# Side-chain replacements in a minibinder against a sulfur carrier subunit

A phenylalanine on a β-strand, flanked by leucines, marks the site studied here on a bacterial molybdopterin synthase sulfur carrier subunit. An 87-residue minibinder faces it with two helices and their connecting loop. All structures and outcomes come from computation, and none from an assay.

Target: MEIRVEFFGIPRQRAGQSAAAISLTAPATLATLLGELGQQFPGLEGECIERGALRPGYLASIDGDRFVSDPSEIIADGNSVLILSAEAGG

Starting binder: MSEEELIQQTAQIGVNLLDPGQKPPLTALRTIKNFIKSVDPNFPITEEFKQKLWEAMKEKARKMSEPLFQVVKSEEFKKLLEEVLSQ

A model of the two together, with the target as the first chain:
């Protein structure tokens, strides 16, 4: 399965790009996606992501339709995941 | 959460979704609306609320960068924000 990820604010700066296509084995969870993001974009680790979880001050949204925080939340094929700053910064 | 806290949180998230000097994507504006609904699915998005939200976004954008402030203060942005929030 393939997930489009869009980065905003500090996550974009740390990833070095505005978006990425991430290949995952279904079924995929938020934790699996964030873990893969930390591996492919080391700049995210330590600031935005820590061991498959978002650090305080960052949010994830599925397709811009809902905000998710549960590490076991299922991410469907064709979803976009927005990774964004919730606080001032950047 | 109070209405003022919602306005301030939504405004900060909103400006964090925008790029300085670039046109805002529709997904960014829909994300703002959906954040409001995630806090309270039945929250009444009135004309007064939209105006207060826009003012708060301008304030936060001004503190972040001048190019971003120019995008947010534009009539084009205001109309698009109001349109998305009205859907």
């Amino acid at each position: 399965m393939e997930i489009r990820v869009e980065f905003f604010g500090i996550p974009r700066q740390r990833a070095g790009q505005s978006a990425a296509a991430i290949s995952l084995t279904a079924p995929a969870t938020l934790a699996t996606l964030l873990g893969e993001l930390g591996q492919q974009f080391p700049g995210l680790e330590g600031e935005c992501i820590e061991r498959g979880a978002l650090r305080p001050g960052y949010l994830a949204s599925i397709d811009g339709d809902r905000f998710v925080s549960d590490p076991s939340e299922i991410i469907a094929d064709g979803n976009s995941v927005l990774i964004l700053s919730a606080e001032a910064g950047g | 959460m109070s209405e003022e806290e919602l306005i301030q949180q939504t405004a900060q998230i909103g400006v964090n979704l925008l790029d300085p000097g670039q046109k805002p994507p529709l997904t960014a504006l829909r994300t703002i609306k959906n954040f409001i609904k995630s806090v309270d699915p039945n929250f009444p998005i009135t004309e007064e609320f939209k105006q207060k939200l826009w003012e708060a976004m301008k304030e936060k954008a001004r503190k972040m960068s001048e190019p971003l402030f120019q995008v947010v203060k534009s009539e084009e942005f205001k109309k698009l924000l109001e349109e998305v929030l009205s859907q």

Every replacement is in the binder. Each variant is compared with its parent, the best design up to that point.

## F35->I

F35, in helix 2, rests on target F67. F35->I is predicted to give a better binder and is carried forward. Isoleucine keeps that contact, while binder P25 reaches target F8 and binder T27 reaches target E6 and L82. The smaller side chain may let these neighbors settle closer.

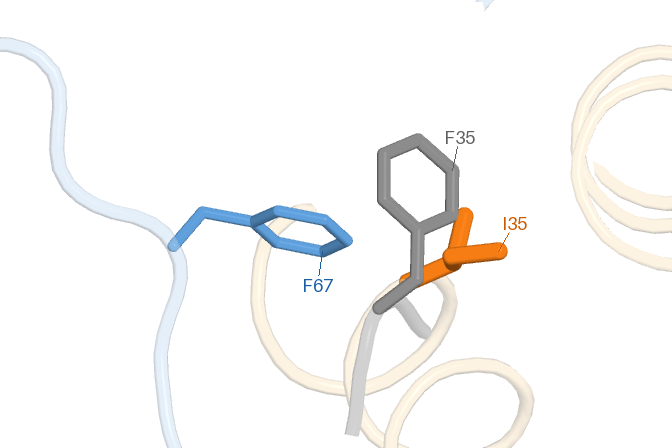
F35->I beside target F67, with the old side chain gray, the new one orange and target residues blue. Dashes in these pictures mark polar contacts in a single prediction; some don't hold up in repeat predictions, and the text doesn't count them.

## R30->E

R30, in helix 2, forms a salt bridge with target D65, lies against G64 and hydrogen-bonds to the D63 backbone. R30->E seems to hurt predicted binding badly. No reliable pose emerges, probably because a carboxylate now faces two aspartates.

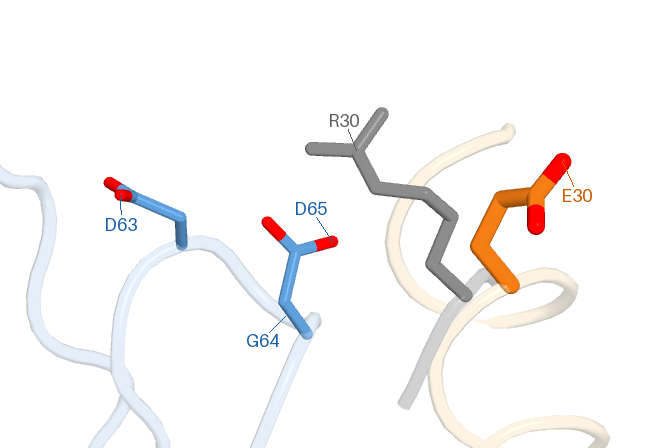
R30->E with target D63, G64 and D65.

## P20->R

P20, in the loop, has no consistent contact with the target. With P20->R, predicted binding is sharply down, and the complex cannot be placed with confidence. The contacts offer no explanation.

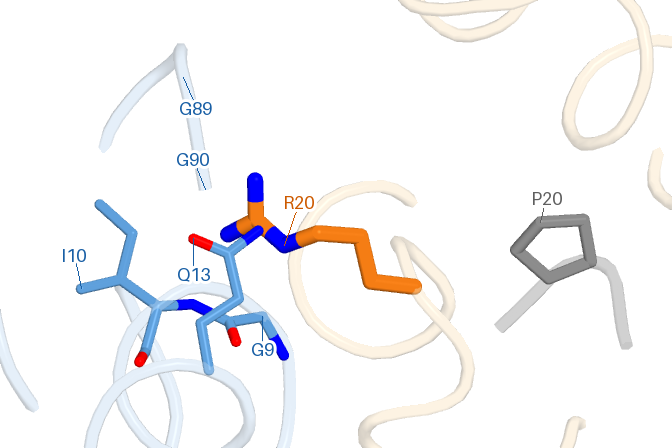
P20->R laid onto the parent's pose, with target G9, I10, Q13, G89 and G90.

## T31->I

T31, in helix 2, hydrogen-bonds to target S61 and touches F67. The computed verdict on T31->I is detrimental. Isoleucine meets target G64 and L82 instead, and binder N16 gains target G90, but the recent contacts of binder P25 and T27 disappear. In this parent, the added bulk may disturb their fit.

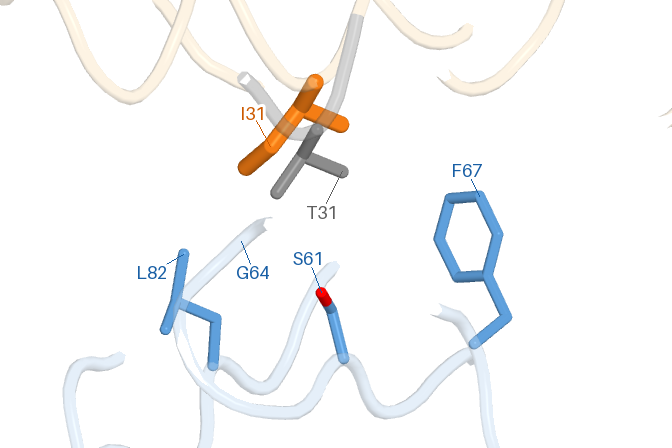
T31->I with target S61, G64, F67 and L82.

## T31->I and I35->F

In the parent, T31 bonds to target S61, and both T31 and I35 touch target F67. The pair is predicted to bind far better and is carried forward.

The pose shifts, with I31 covering target G64 and F67, and F35 spanning target L59 and F67. Helix 1 gains contacts with target G9 and A86, while losses include the salt bridge from binder D19 to target R12. This variant differs from the previous one only at position 35, and from the start only at 31. The two positions thus appear coupled: I31 helps beside F35 but hurts beside I35, perhaps because the ring extends the nonpolar surface to target L59.

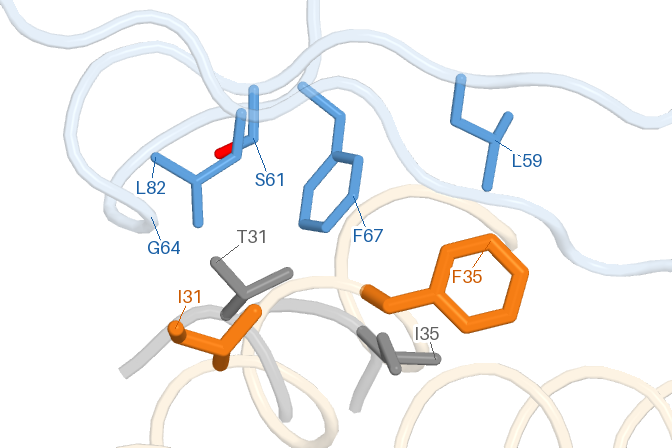
T31->I and I35->F with target L59, S61, G64, F67 and L82.

## N16->Y and I31->R

N16, in helix 1, lies against target F8 and G9, and I31 covers target G64 and F67. The predicted effect is strongly unfavorable, with no dependable pose. Tyrosine may crowd its site, or arginine may bring charge into a nonpolar contact; the two effects cannot be separated.

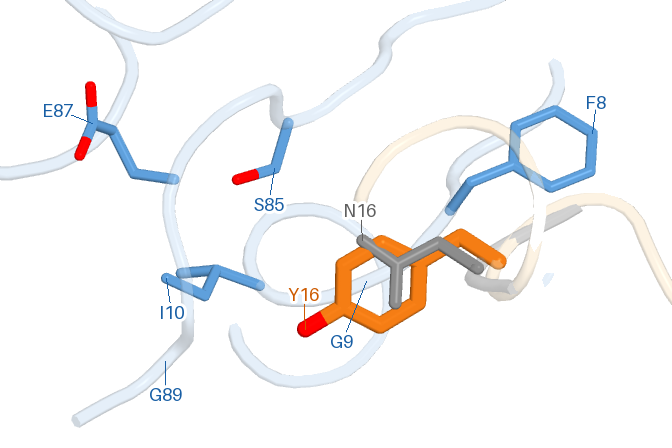
N16->Y laid onto the parent's pose, with target F8, G9, I10, S85, E87 and G89.

## N16->K and F35->L

N16 sits by target F8 and G9, while F35 bridges target L59 and F67. These replacements are predicted to leave a much poorer binder, whose placement is uncertain. Lysine may fit badly, or leucine may cover too little, but neither is tested alone.

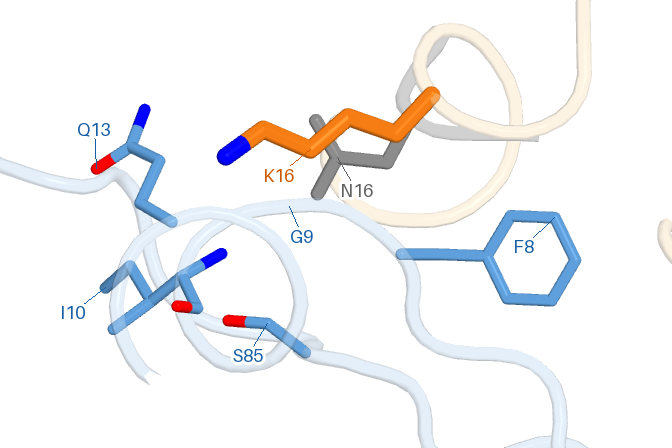
N16->K laid onto the parent's pose, with target F8, G9, I10, Q13 and S85.

## P20->R in the I31/F35 parent

P20 now rests against target R12. Here P20->R seems to help predicted binding, and it is carried forward. Arginine keeps the contact despite the like charges, and binder Q22 gains a hydrogen bond to the target S18 backbone. Removing proline may let the loop adjust in this pose, although the same replacement fares very badly in the earlier parent.

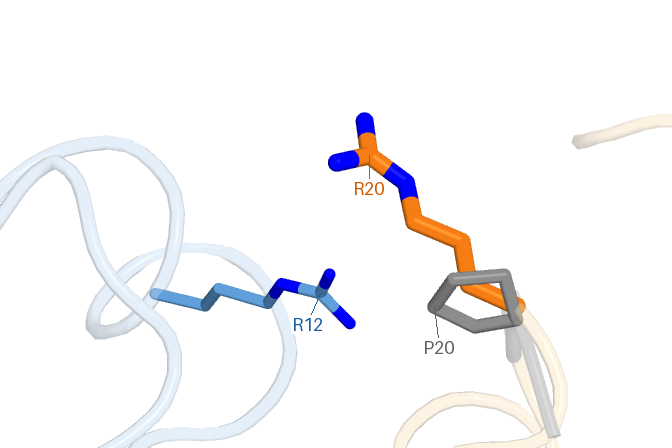
P20->R with target R12.

## R20->Q

R20 lies against target R12, positive charge beside positive charge. With R20->Q, predicted binding is essentially flat, and the parent stays. Glutamine keeps the contact and adds a hydrogen bond to target R12, which suggests that the like charges cost little.

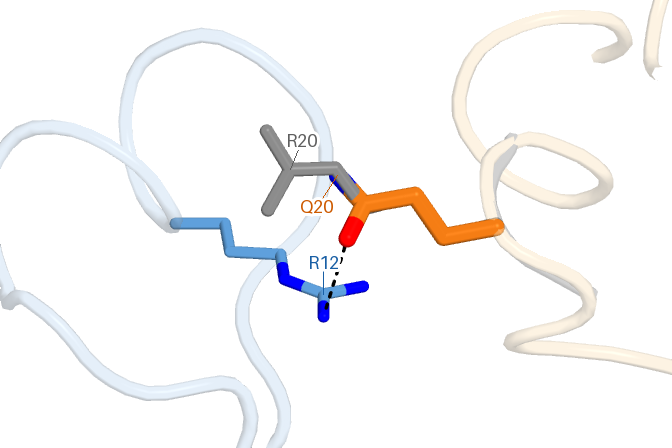
R20->Q with target R12.

## I13->Q and R20->M

I13, in helix 1, packs against target L59 and A86, and R20 against target R12. The computed verdict is detrimental. Methionine retains its partner, but glutamine only grazes target L59, F67, L84, S85 and A86. Loosened nonpolar packing is a plausible cause, though neither replacement is isolated.

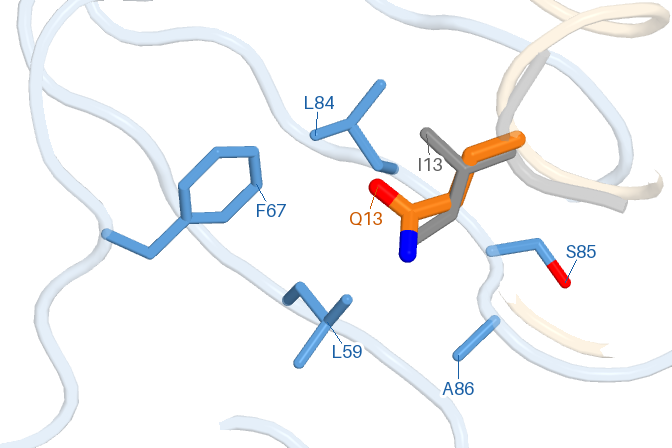
I13->Q with target L59, F67, L84, S85 and A86.

## L17->Y and I31->L

L17, in helix 1, contacts target F8 and L84, and I31 contacts target G64 and F67. The prediction is far worse binding. Both positions keep their partners, with Y17 adding target L82 and L31 adding target L84. However, binder N16, Q22 and N34 lose contacts with target F8, S18 and D65, respectively. Either new shape may displace its neighbors.

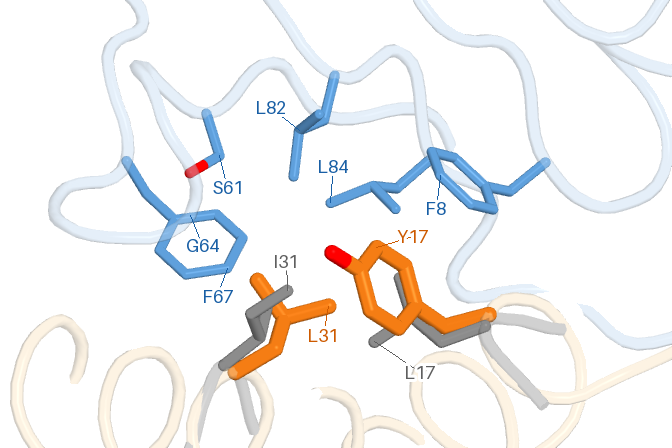
I31->L and L17->Y with target F8, S61, G64, F67, L82 and L84.

## I13->W and R20->Y

I13 meets target L59 and A86, while R20 meets target R12. The modelled effect on binding is strongly unfavorable. Tyrosine stays on target R12 and tryptophan adds target F67 and L84, but binder S38 loses target F67. The indole may be too bulky, although a contribution from tyrosine cannot be excluded.

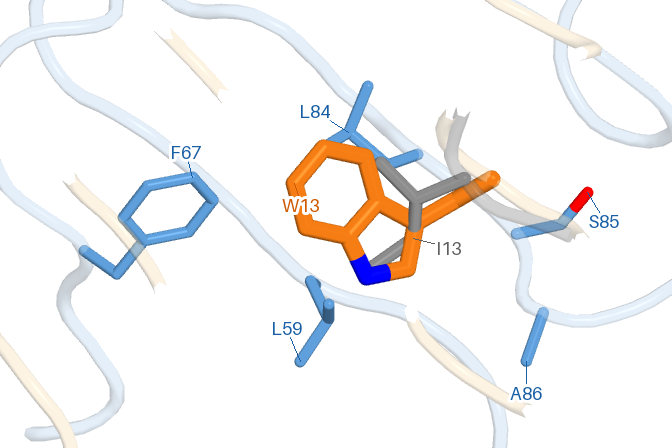
I13->W with target L59, F67, L84, S85 and A86.

## L17->R

L17 sits against target F8 and L84. L17->R is predicted to give a much poorer binder, and no credible pose is found. Burying a charge against these nonpolar side chains is probably costly.

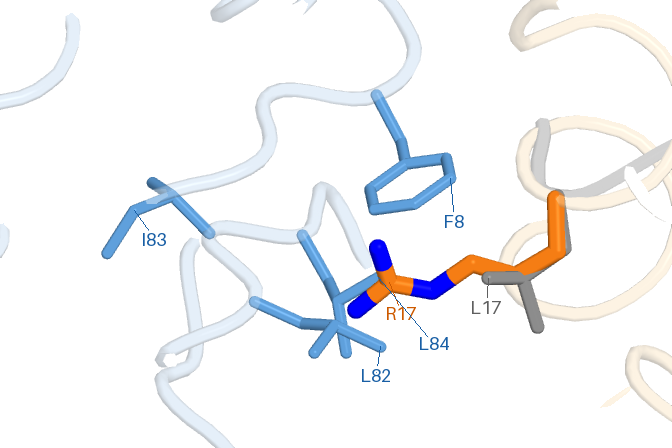
L17->R laid onto the parent's pose, with target F8, L82, I83 and L84.

## F35->W

F35 spans target L59 and F67. F35->W seems to do little to predicted binding, so the parent stays. Tryptophan keeps both partners, suggesting room for a larger ring but no benefit from it.

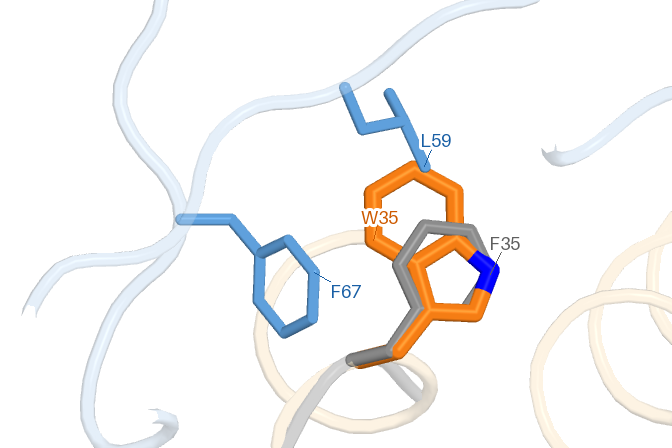
F35->W with target L59 and F67.

## I31->P

I31 covers target G64 and F67. With I31->P, predicted binding is sharply down. Proline retains only target G64, and binder Q22 loses target F7, F8 and R12. New polar contacts, from binder D19 to target R12 and binder R30 to target D63 and D65, do not compensate. Proline probably distorts helix 2 as well as giving up the aromatic contact.

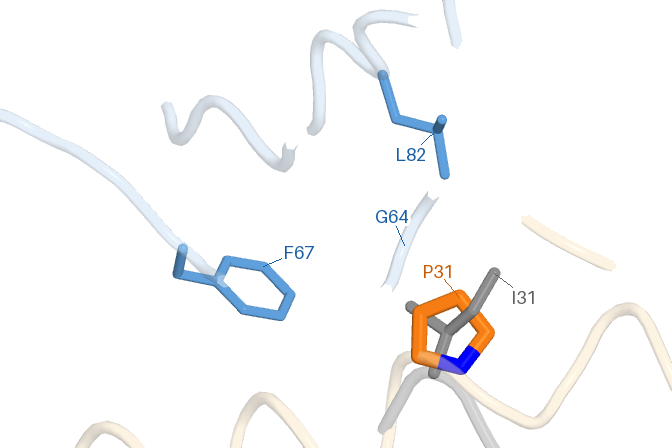
I31->P with target G64, F67 and L82.

## R20->I

R20 lies alongside target R12. The computed verdict on R20->I is inconsequential, and the parent stays. Isoleucine holds the same contact, so neither charge nor hydrogen bonding appears necessary here.

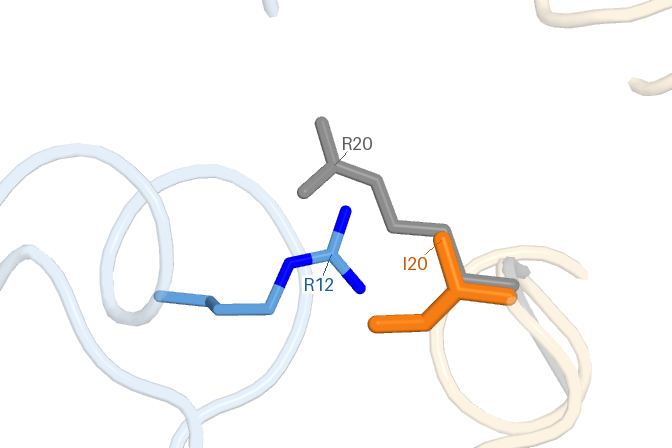
R20->I with target R12.

## The final design

The best design carries T31->I and P20->R, with F35 restored. It is predicted to bind far better than the start, with a confidently modelled interface.

Final binder: MSEEELIQQTAQIGVNLLDRGQKPPLTALRIIKNFIKSVDPNFPITEEFKQKLWEAMKEKARKMSEPLFQVVKSEEFKKLLEEVLSQ

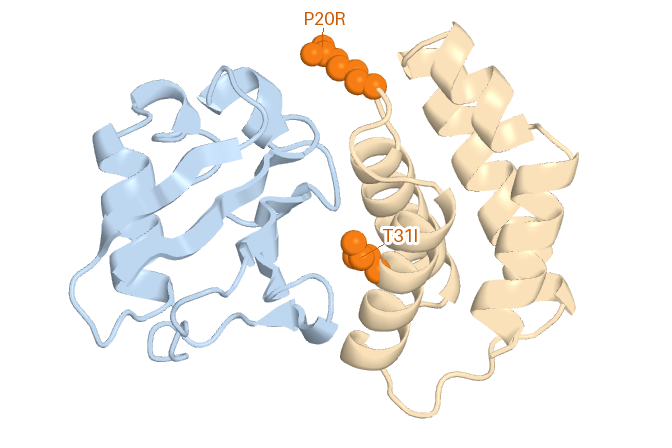
The final complex, with the target pale blue, the binder pale orange and side chains that differ from the start as orange spheres.

## What the target wants

The predictions favor close nonpolar packing across target F8, L59, F67, L84 and A86. The binder supplies it with I13 and L17 in helix 1, and with I31 paired with an aromatic residue at 35, either phenylalanine or tryptophan. Around this core, binder N16 and N34 hydrogen-bond to the backbone of target S85 and G64, binder Q22 bonds to target F7, R12 and S18, and binder K23 pairs with target E6. Binder position 20 accepts arginine, glutamine or isoleucine in the final pose.

The predictions disfavor arginine at binder position 17, proline at 31 and, in the earlier parent tested, glutamate at 30 near the target's aspartates. Larger or more polar residues at 13, and longer ones at 16, are also suspect, though they appear only in paired replacements. Additional contacts do not ensure better predicted binding, and a replacement's effect can reverse when its neighbors or the pose change.